Side-chain swaps in an antibody against a polymerase beta nucleotidyltransferase domain

The starting design was an antibody Fv whose binding loops sat across a loop, a strand and a helix of the target, a polymerase beta nucleotidyltransferase domain-containing protein from Alphaproteobacteria. Every structure and outcome here was computed, and nothing was measured at the bench.

Target: MAVTRSVAVYGFGSAFAKIGTPKIVANDVDLLILHQGVNLDSCRFAIACKRYLQDSVTYAHITMLSNTEEKHCQFIKTAQAVRLGTIHEACIGGDLKLLQRALRLLASPCKSHD

Starting design: VH: EVQLVQSGAELKKPGESLKISCKASGYSFTSKTIVWVRQMPGEGLEWMGSIYPGDSDTRYSLSFEGRVTFSVDKSTTTAYLQWSSLKVSDSAIYYCARTAVLENGGVVLAPWGQGTLVTVSS VL: DIVMTQSPSSLSASVGDRVTITCRASQSSNYLFNWYQQKPGKAPKVLIYAASTLASGIPSRFSGSGSGSHFTLTISSLQPEDFATYYCQELSLDVLFTFGQGTKVEIK

A model of the two together, with the target as the first chain:
Amino acid sequence: MAVTRSVAVYGFGSAFAKIGTPKIVANDVDLLILHQGVNLDSCRFAIACKRYLQDSVTYAHITMLSNTEEKHCQFIKTAQAVRLGTIHEACIGGDLKLLQRALRLLASPCKSHD
Amino acid sequence: EVQLVQSGAELKKPGESLKISCKASGYSFTSKTIVWVRQMPGEGLEWMGSIYPGDSDTRYSLSFEGRVTFSVDKSTTTAYLQWSSLKVSDSAIYYCARTAVLENGGVVLAPWGQGTLVTVSS
Amino acid sequence: DIVMTQSPSSLSASVGDRVTITCRASQSSNYLFNWYQQKPGKAPKVLIYAASTLASGIPSRFSGSGSGSHFTLTISSLQPEDFATYYCQELSLDVLFTFGQGTKVEIK
């Protein structure tokens, strides 16, 4: 059975503490990639997505967890991580653009002169 | 239990000032954003803006910037919405709501206050 | 600017009908997409969050789907308590929060 490969991307830490108000200029941004982790292809896809995000958002600190690891540690609930989107294998370019746009707005170090 | 309890209905005349309140309880007031939403009679929901009580950092939607002021009082865990000079077109129901991060990382507005009806007429 | 357009603006339906409401964003977004139900005189309540996740306590006849710029709320078998106005809502980084104009579901 073919499984459509995708990863969920979450934000956590100080950059995401103030949902719905003007962005705090953050020196770094904490991201989580949650991947299926059910076979080699899903893990390889998750690693590729990490590279794409890291290349686009060089200030990001990116953590990866499989669905199984997340069930065990409950990181998303504990960190109150915010879901930012999903990168689908069929739509990588478009999905990445949406994430990059969001992350660029959050991490602007010169927000006050706008 | 997380609750937002709003002040009662207001009957005002054009040009008067008004400050309505949203009392929060059951959670750490400084840790979650408060959102204000207007609903004009027979119309939909309209985001007015947001305030983070931890530092009073505030964002107004373009339609409301310069027309209203948000504030908070941390000691009473109360958020405020105020006008310096009301217009008849300000007649509406005003809701406060809290942001909530749910399991799976979704962000919603919950809970909502019960709404404050503001009627401005001569 | 992101504009959320719901379709239809209103509809009339009978108990037991399958109801579908669509919401279209002017830009593609996967950030956060929610559905709310509002009954007359009451504050809105969350039905669906993150496009397809059913909120706690909401009956399974409600479902959400979609991604990008096109989202759908479905009520598989309309019940008397489902006559209400439904709003889509997106958390947009450009505007922060955007509501659709609403869809009023009325009894036929």

Numbering runs sequentially along each chain, without an antibody scheme. Heavy-chain CDR-H1 and CDR-H2 gripped the target's K18–P22 loop, while CDR-H3 lay against target Q80–R83. The light chain reached target L84 and the helix around A102.

The first mutant was heavy-chain V107→F, in CDR-H3, where the valine had packed against target V82. The predicted effect on binding was favorable. The phenylalanine kept V82 and also reached target I19, probably because its larger ring could span both hydrophobic side chains. This became the best design so far.

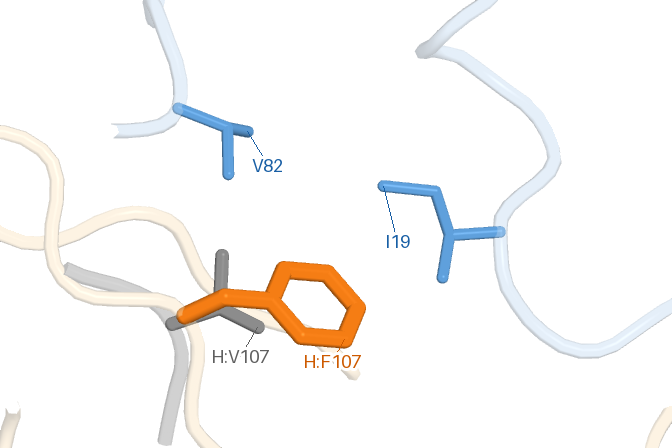
Heavy-chain V107→F beside target I19 and V82, with the old side chain gray, the new one orange and the target blue. The close-ups each come from a single predicted structure, whose polar contacts are dashed; only those that persist from model to model count as bonds in the text.

Next came heavy-chain T33→D/D57→L/F107→R with light-chain L96→H. In that order, the old residues had touched the target's I19 backbone, K18, I19 and V82, and G20. The modelled grip was far looser than before. The antibody adopted a different pose, with heavy-chain D33, L57 and R107 around target K97–A107 and light-chain H96 lacking a steady partner. Disturbing so many anchors together probably undid the original fit.

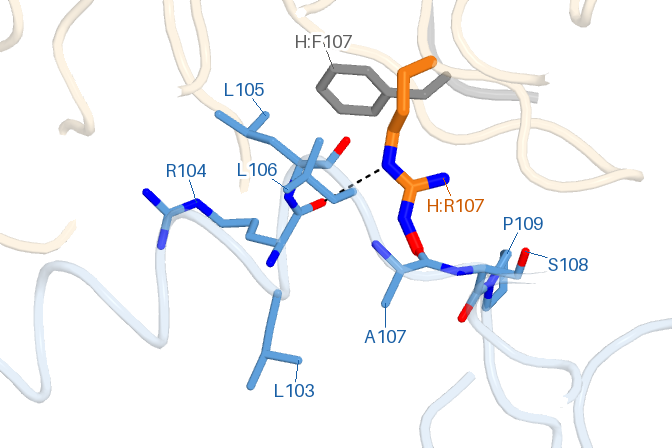
Heavy-chain F107→R near target L103–P109, with the old binder laid onto the new pose.

Light-chain L96→R replaced a CDR-L3 leucine that rested on target G20. This mutant was expected to bind less tightly than the best design so far. The arginine made no lasting contact, suggesting that a long, charged side chain was a poor substitute for leucine against the glycine.

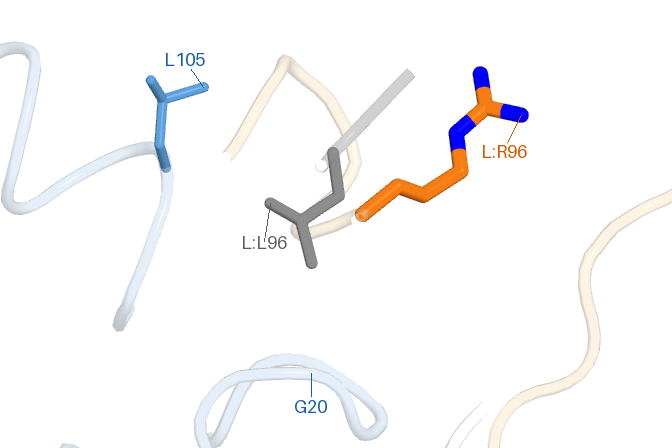
Light-chain L96→R with target G20 and L105.

Heavy-chain G105→W was paired with light-chain Y31→W. The glycine had formed a backbone-to-backbone hydrogen bond with target R83, and the tyrosine had hydrogen-bonded to target R83 and T86. The pair sharply impaired predicted binding, and no reliable pose emerged. Tryptophan may have crowded the strand at either position, and it lacks tyrosine's hydroxyl.

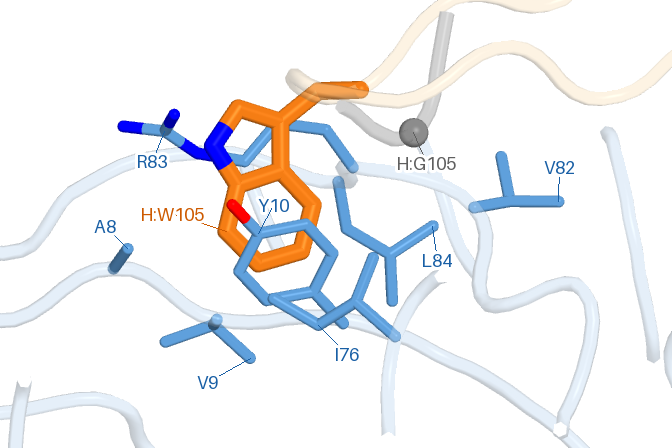
Heavy-chain G105→W near target Y10, V82 and R83, laid onto the earlier pose.

Heavy-chain R59→S shortened a CDR-H2 residue lying against target T21 and P22. The computed effect was unfavorable. Serine still touched both, but light-chain L96 lost target G20, and light-chain L93 moved from target L105 to A102. These indirect changes offered no clear explanation.

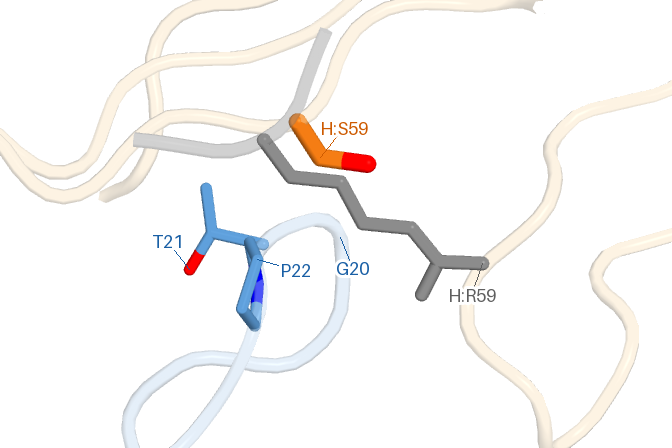
Heavy-chain R59→S with target G20, T21 and P22.

Another mutant combined heavy-chain S31→R, at a residue grazing target A17, with light-chain L91→V, at one packed against target L105. With these swaps, the modelled antibody held the target far less firmly. The arginine gained nothing, the valine only brushed target I19, and light-chain Y31 lost its hydrogen bond to target R83. Looser light-chain packing may have contributed, though neither swap was tested alone.

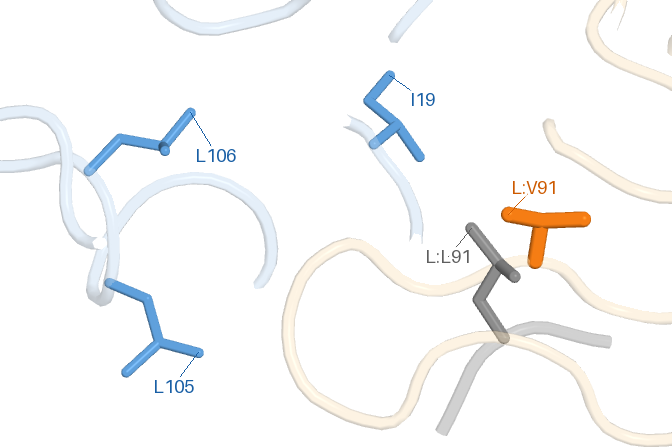
Light-chain L91→V with target I19, L105 and L106.

Heavy-chain T33→Q lengthened a CDR-H1 residue that hydrogen-bonded to the target's I19 backbone. The predicted effect was strongly detrimental. Glutamine kept that bond and added packing on target K18, yet heavy-chain S50 and light-chain F97 both lost target G20. The longer side chain probably pushed the loop away from its other partners.

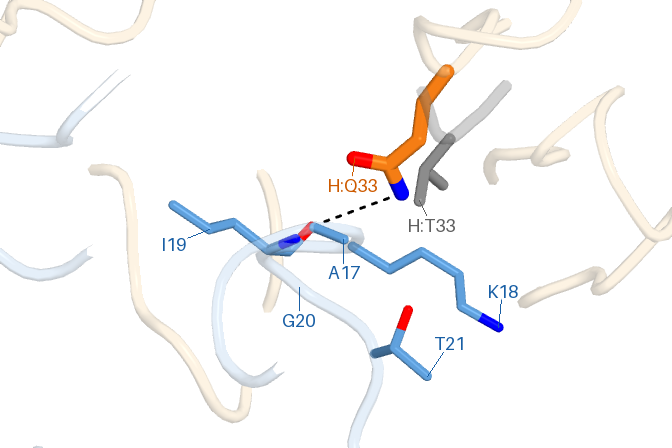
Heavy-chain T33→Q beside target A17–T21.

Heavy-chain T33→G/D55→Y/E103→Y came with light-chain L32→I. T33 had bonded to the target's I19 backbone, D55 had formed a salt bridge with target K18, E103 had skimmed target I76 and K77, and L32 had packed on target A102. The computed grip was much looser, with no dependable pose. Removing the hydroxyl and carboxylate that held the target loop was a plausible cause.

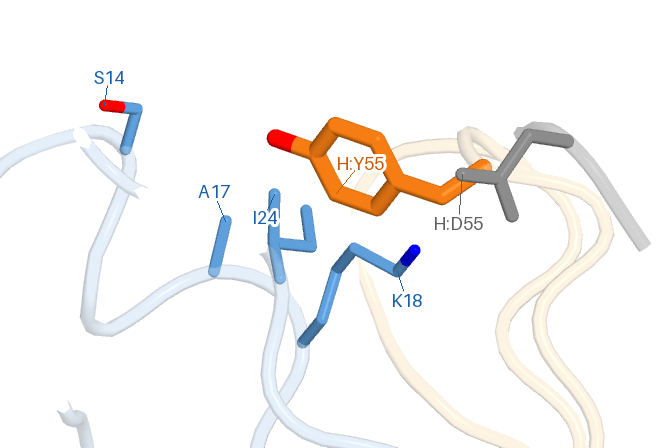
Heavy-chain D55→Y near target A17 and K18, laid onto the earlier pose.

Heavy-chain N104→F and light-chain L96→I changed, respectively, a residue in slight contact with target Y10 and R83 and the leucine on target G20. This mutant was expected to bind far less tightly than the best design so far. Its placement was uncertain, so contacts could not show whether the bulky ring or the altered branching was responsible.

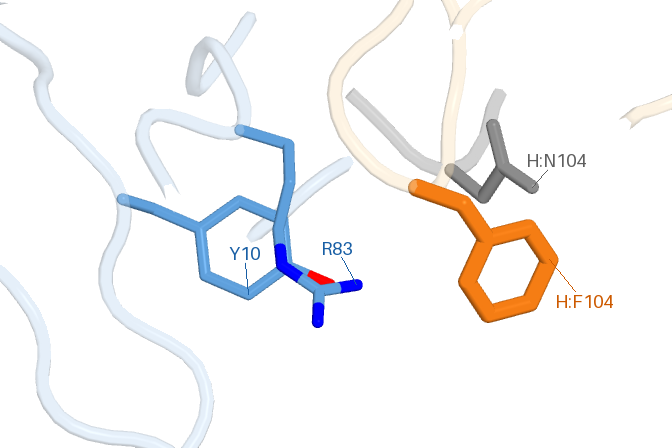
Heavy-chain N104→F near target Y10 and R83, laid onto the earlier pose.

Heavy-chain R59→L/V101→M/F107→D was combined with light-chain L91→F. The old residues had packed, in order, on target T21 and P22, Q80 and V82, I19 and V82, and L105. The set greatly weakened predicted binding and left the pose unresolved. Placing a charged aspartate against hydrophobic target I19 and V82 was one likely cost.

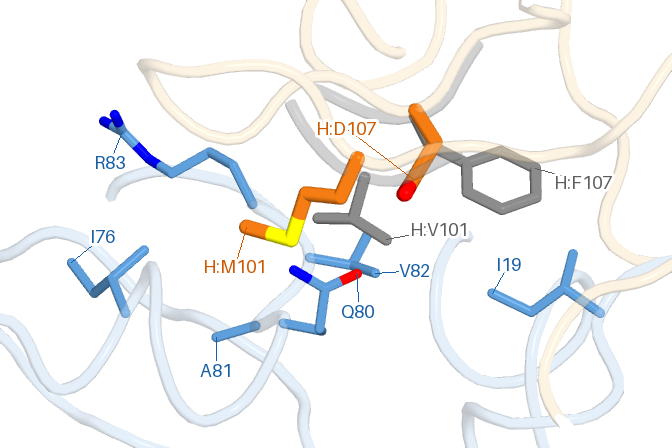
Heavy-chain V101→M/F107→D near target I19 and Q80–R83, laid onto the earlier pose.

Heavy-chain S50→Q/V101→N/G105→I was tried with light-chain L91→V. These positions had met, in order, the target's G20 backbone, Q80 and V82, R83 backbone, and L105. The computed effect was very unfavorable, and the model could not place the antibody with confidence. Small residues at heavy-chain 50 and 105 may have been needed to approach the target backbone.

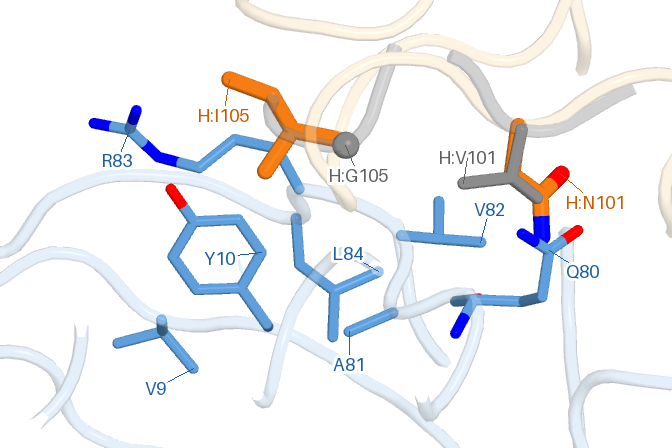
Heavy-chain V101→N/G105→I near target Q80–L84, laid onto the earlier pose.

Heavy-chain G105→Q/F107→I altered the glycine bonded to target R83 and the ring on target I19 and V82. With this pair, the modelled antibody held on much less firmly. The pose shifted, glutamine only grazed R83, and isoleucine touched target V82 and L106 but missed I19. Heavy-chain K32 also lost its hydrogen bond to target Q80. CDR-H3 apparently no longer tied the strand and loop together.

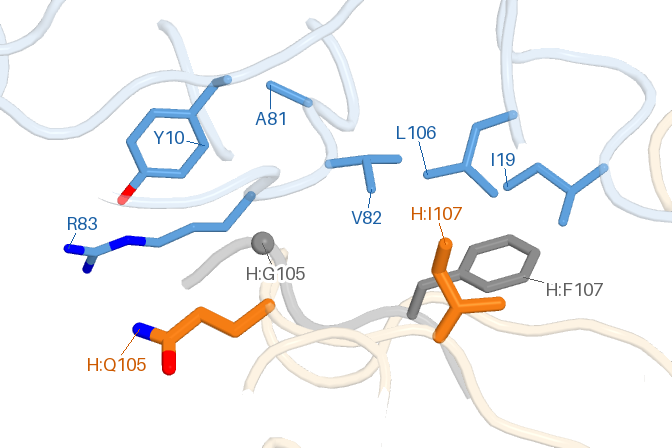
Heavy-chain G105→Q/F107→I with target I19, V82, R83 and L106.

The next mutant was heavy-chain T58→M/R59→S/V101→N/N104→D. T58 and R59 had lain by target P22, V101 had packed on target Q80 and V82, and N104 had brushed target Y10 and R83. The predicted effect was favorable, and all these swaps were carried forward. N101 hydrogen-bonded to the target's Q80 backbone, while M58 and D104 touched only lightly. Heavy-chain E103 now packed on target K77 and light-chain L93 on target L84 and L106, although light-chain Y31 lost its hydrogen bonds. The new backbone bond may have helped, but no swap could take the credit. R59→S had been unfavorable alone, so context evidently mattered.

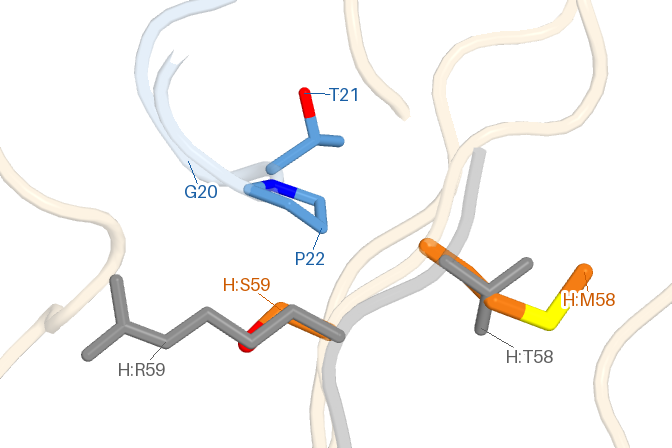
Heavy-chain R59→S/T58→M with target G20, T21 and P22.

Heavy-chain E103→N and light-chain L91→F replaced a glutamate salt-bridged to target K77 and a leucine now resting on target I19. The modelled grip was about as tight as before, and the swaps were not kept. Asparagine still packed on K77, phenylalanine had no stable partner, and light-chain Y31 regained its bond to target T86. Either the salt bridge mattered little or gains elsewhere offset it.

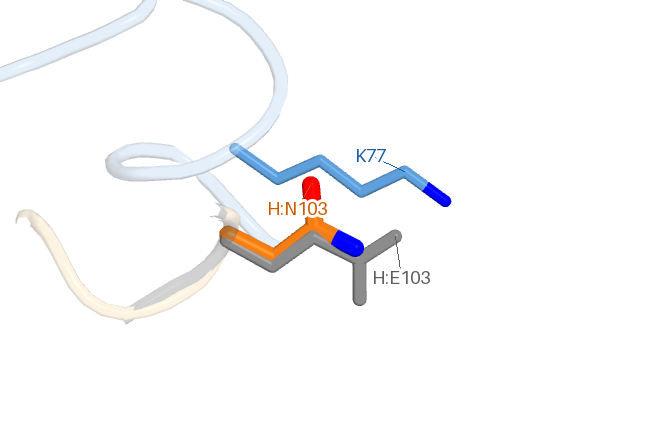
Heavy-chain E103→N with target K77.

Heavy-chain M58→T/E103→L restored threonine where methionine had skimmed target T21 and P22, and replaced the same glutamate at target K77. This mutant was expected to bind far less tightly than the best design so far. Threonine made no persistent contact, and leucine packed on K77 without a salt bridge. Since the asparagine mutant had tolerated that loss, polarity at 103 or the methionine may have mattered more than charge.

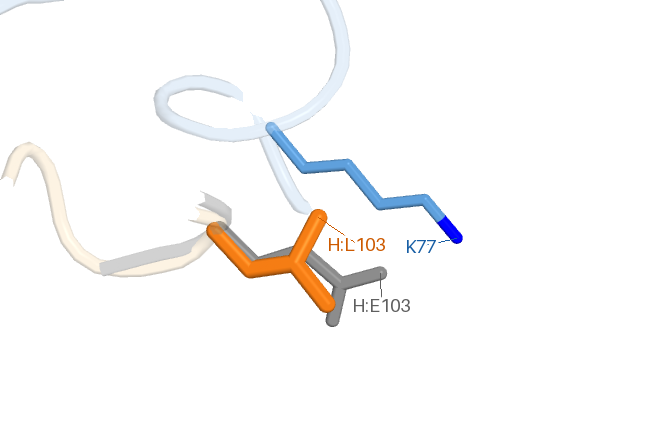
Heavy-chain E103→L with target K77.

Light-chain L32→F/L91→F changed a CDR-L1 leucine that scarcely reached target V82 and R83, and the leucine on target I19. The pair improved predicted binding and was kept. F32 packed on target L84 and A102, while F91 only brushed I19. Light-chain Y31 again bonded to target R83 and T86, and light-chain L93 reached target F16. F32 plausibly filled a hydrophobic gap between strand and helix, though it was never tested alone.

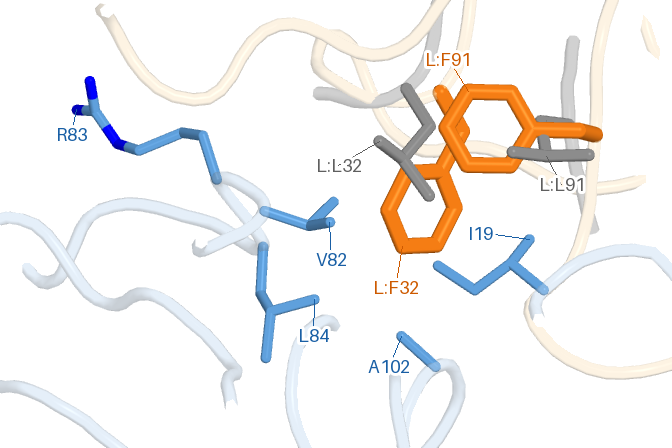
Light-chain L32→F/L91→F with target I19, V82, R83, L84 and A102.

Heavy-chain Y52→G/G105→D was joined by light-chain L93→I/V95→L. Y52 had packed on target K18, G105 had bonded to target R83, L93 had nestled among target F16, I19, L84 and L106, and V95 had grazed target P22. The computed effect was strongly unfavorable, with no trustworthy pose. Several anchors had changed at once, so the cause could not be singled out.

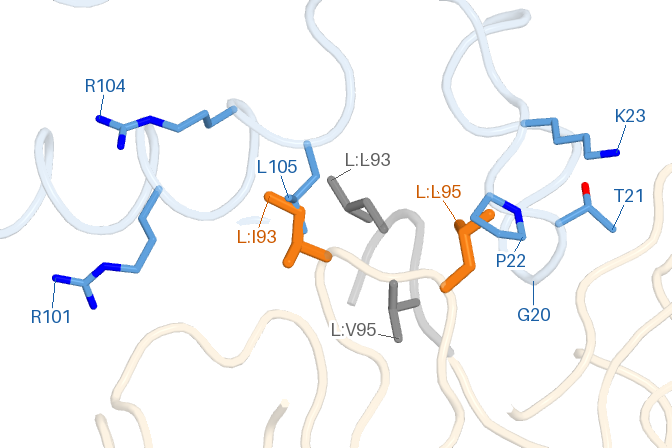
Light-chain L93→I/V95→L near target G20–K23 and L105, laid onto the earlier pose.

The best design overall carried heavy-chain T58→M/R59→S/V101→N/N104→D/V107→F and light-chain L32→F/L91→F. Its predicted binding was far better than the start's, and its interface was modelled with confidence.

Final design: VH: EVQLVQSGAELKKPGESLKISCKASGYSFTSKTIVWVRQMPGEGLEWMGSIYPGDSDMSYSLSFEGRVTFSVDKSTTTAYLQWSSLKVSDSAIYYCARTANLEDGGFVLAPWGQGTLVTVSS VL: DIVMTQSPSSLSASVGDRVTITCRASQSSNYFFNWYQQKPGKAPKVLIYAASTLASGIPSRFSGSGSGSHFTLTISSLQPEDFATYYCQEFSLDVLFTFGQGTKVEIK

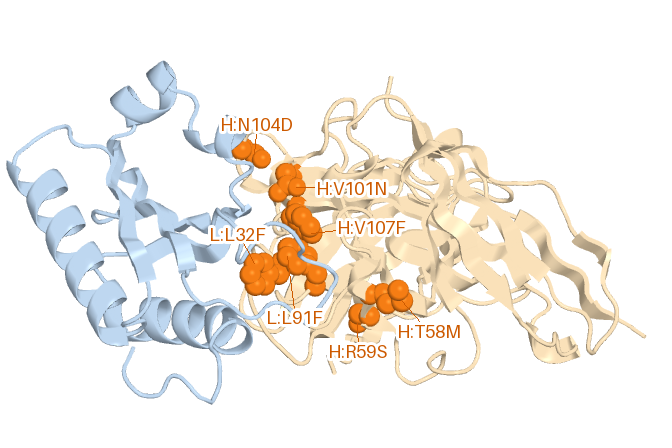
The final complex, with the target pale blue, the antibody pale orange and side chains that differ from the start as orange spheres.

Against this target, the predictions favor short polar residues, heavy-chain T33 and S50, at the backbone of target I19 and G20, with heavy-chain Y52, D55 and D57 supplying a ring and negative charges around target K18. Along target K77–T86, they favor hydrogen bonding from heavy-chain K32, N101 and G105 and light-chain Y31, and a polar residue at heavy-chain 103. Hydrophobic packing completes the fit: heavy-chain F107 on target I19 and V82, light-chain F32 on target L84 and A102, light-chain L93 among target F16, I19, L84 and L106, and light-chain F97 on target G20.

The predictions argue most directly against a long side chain like glutamine at heavy-chain 33 and against arginine at light-chain 96. They also discourage charge at heavy-chain 107 and any replacement of heavy-chain G105, although those warnings rest on mutants that carried other swaps too.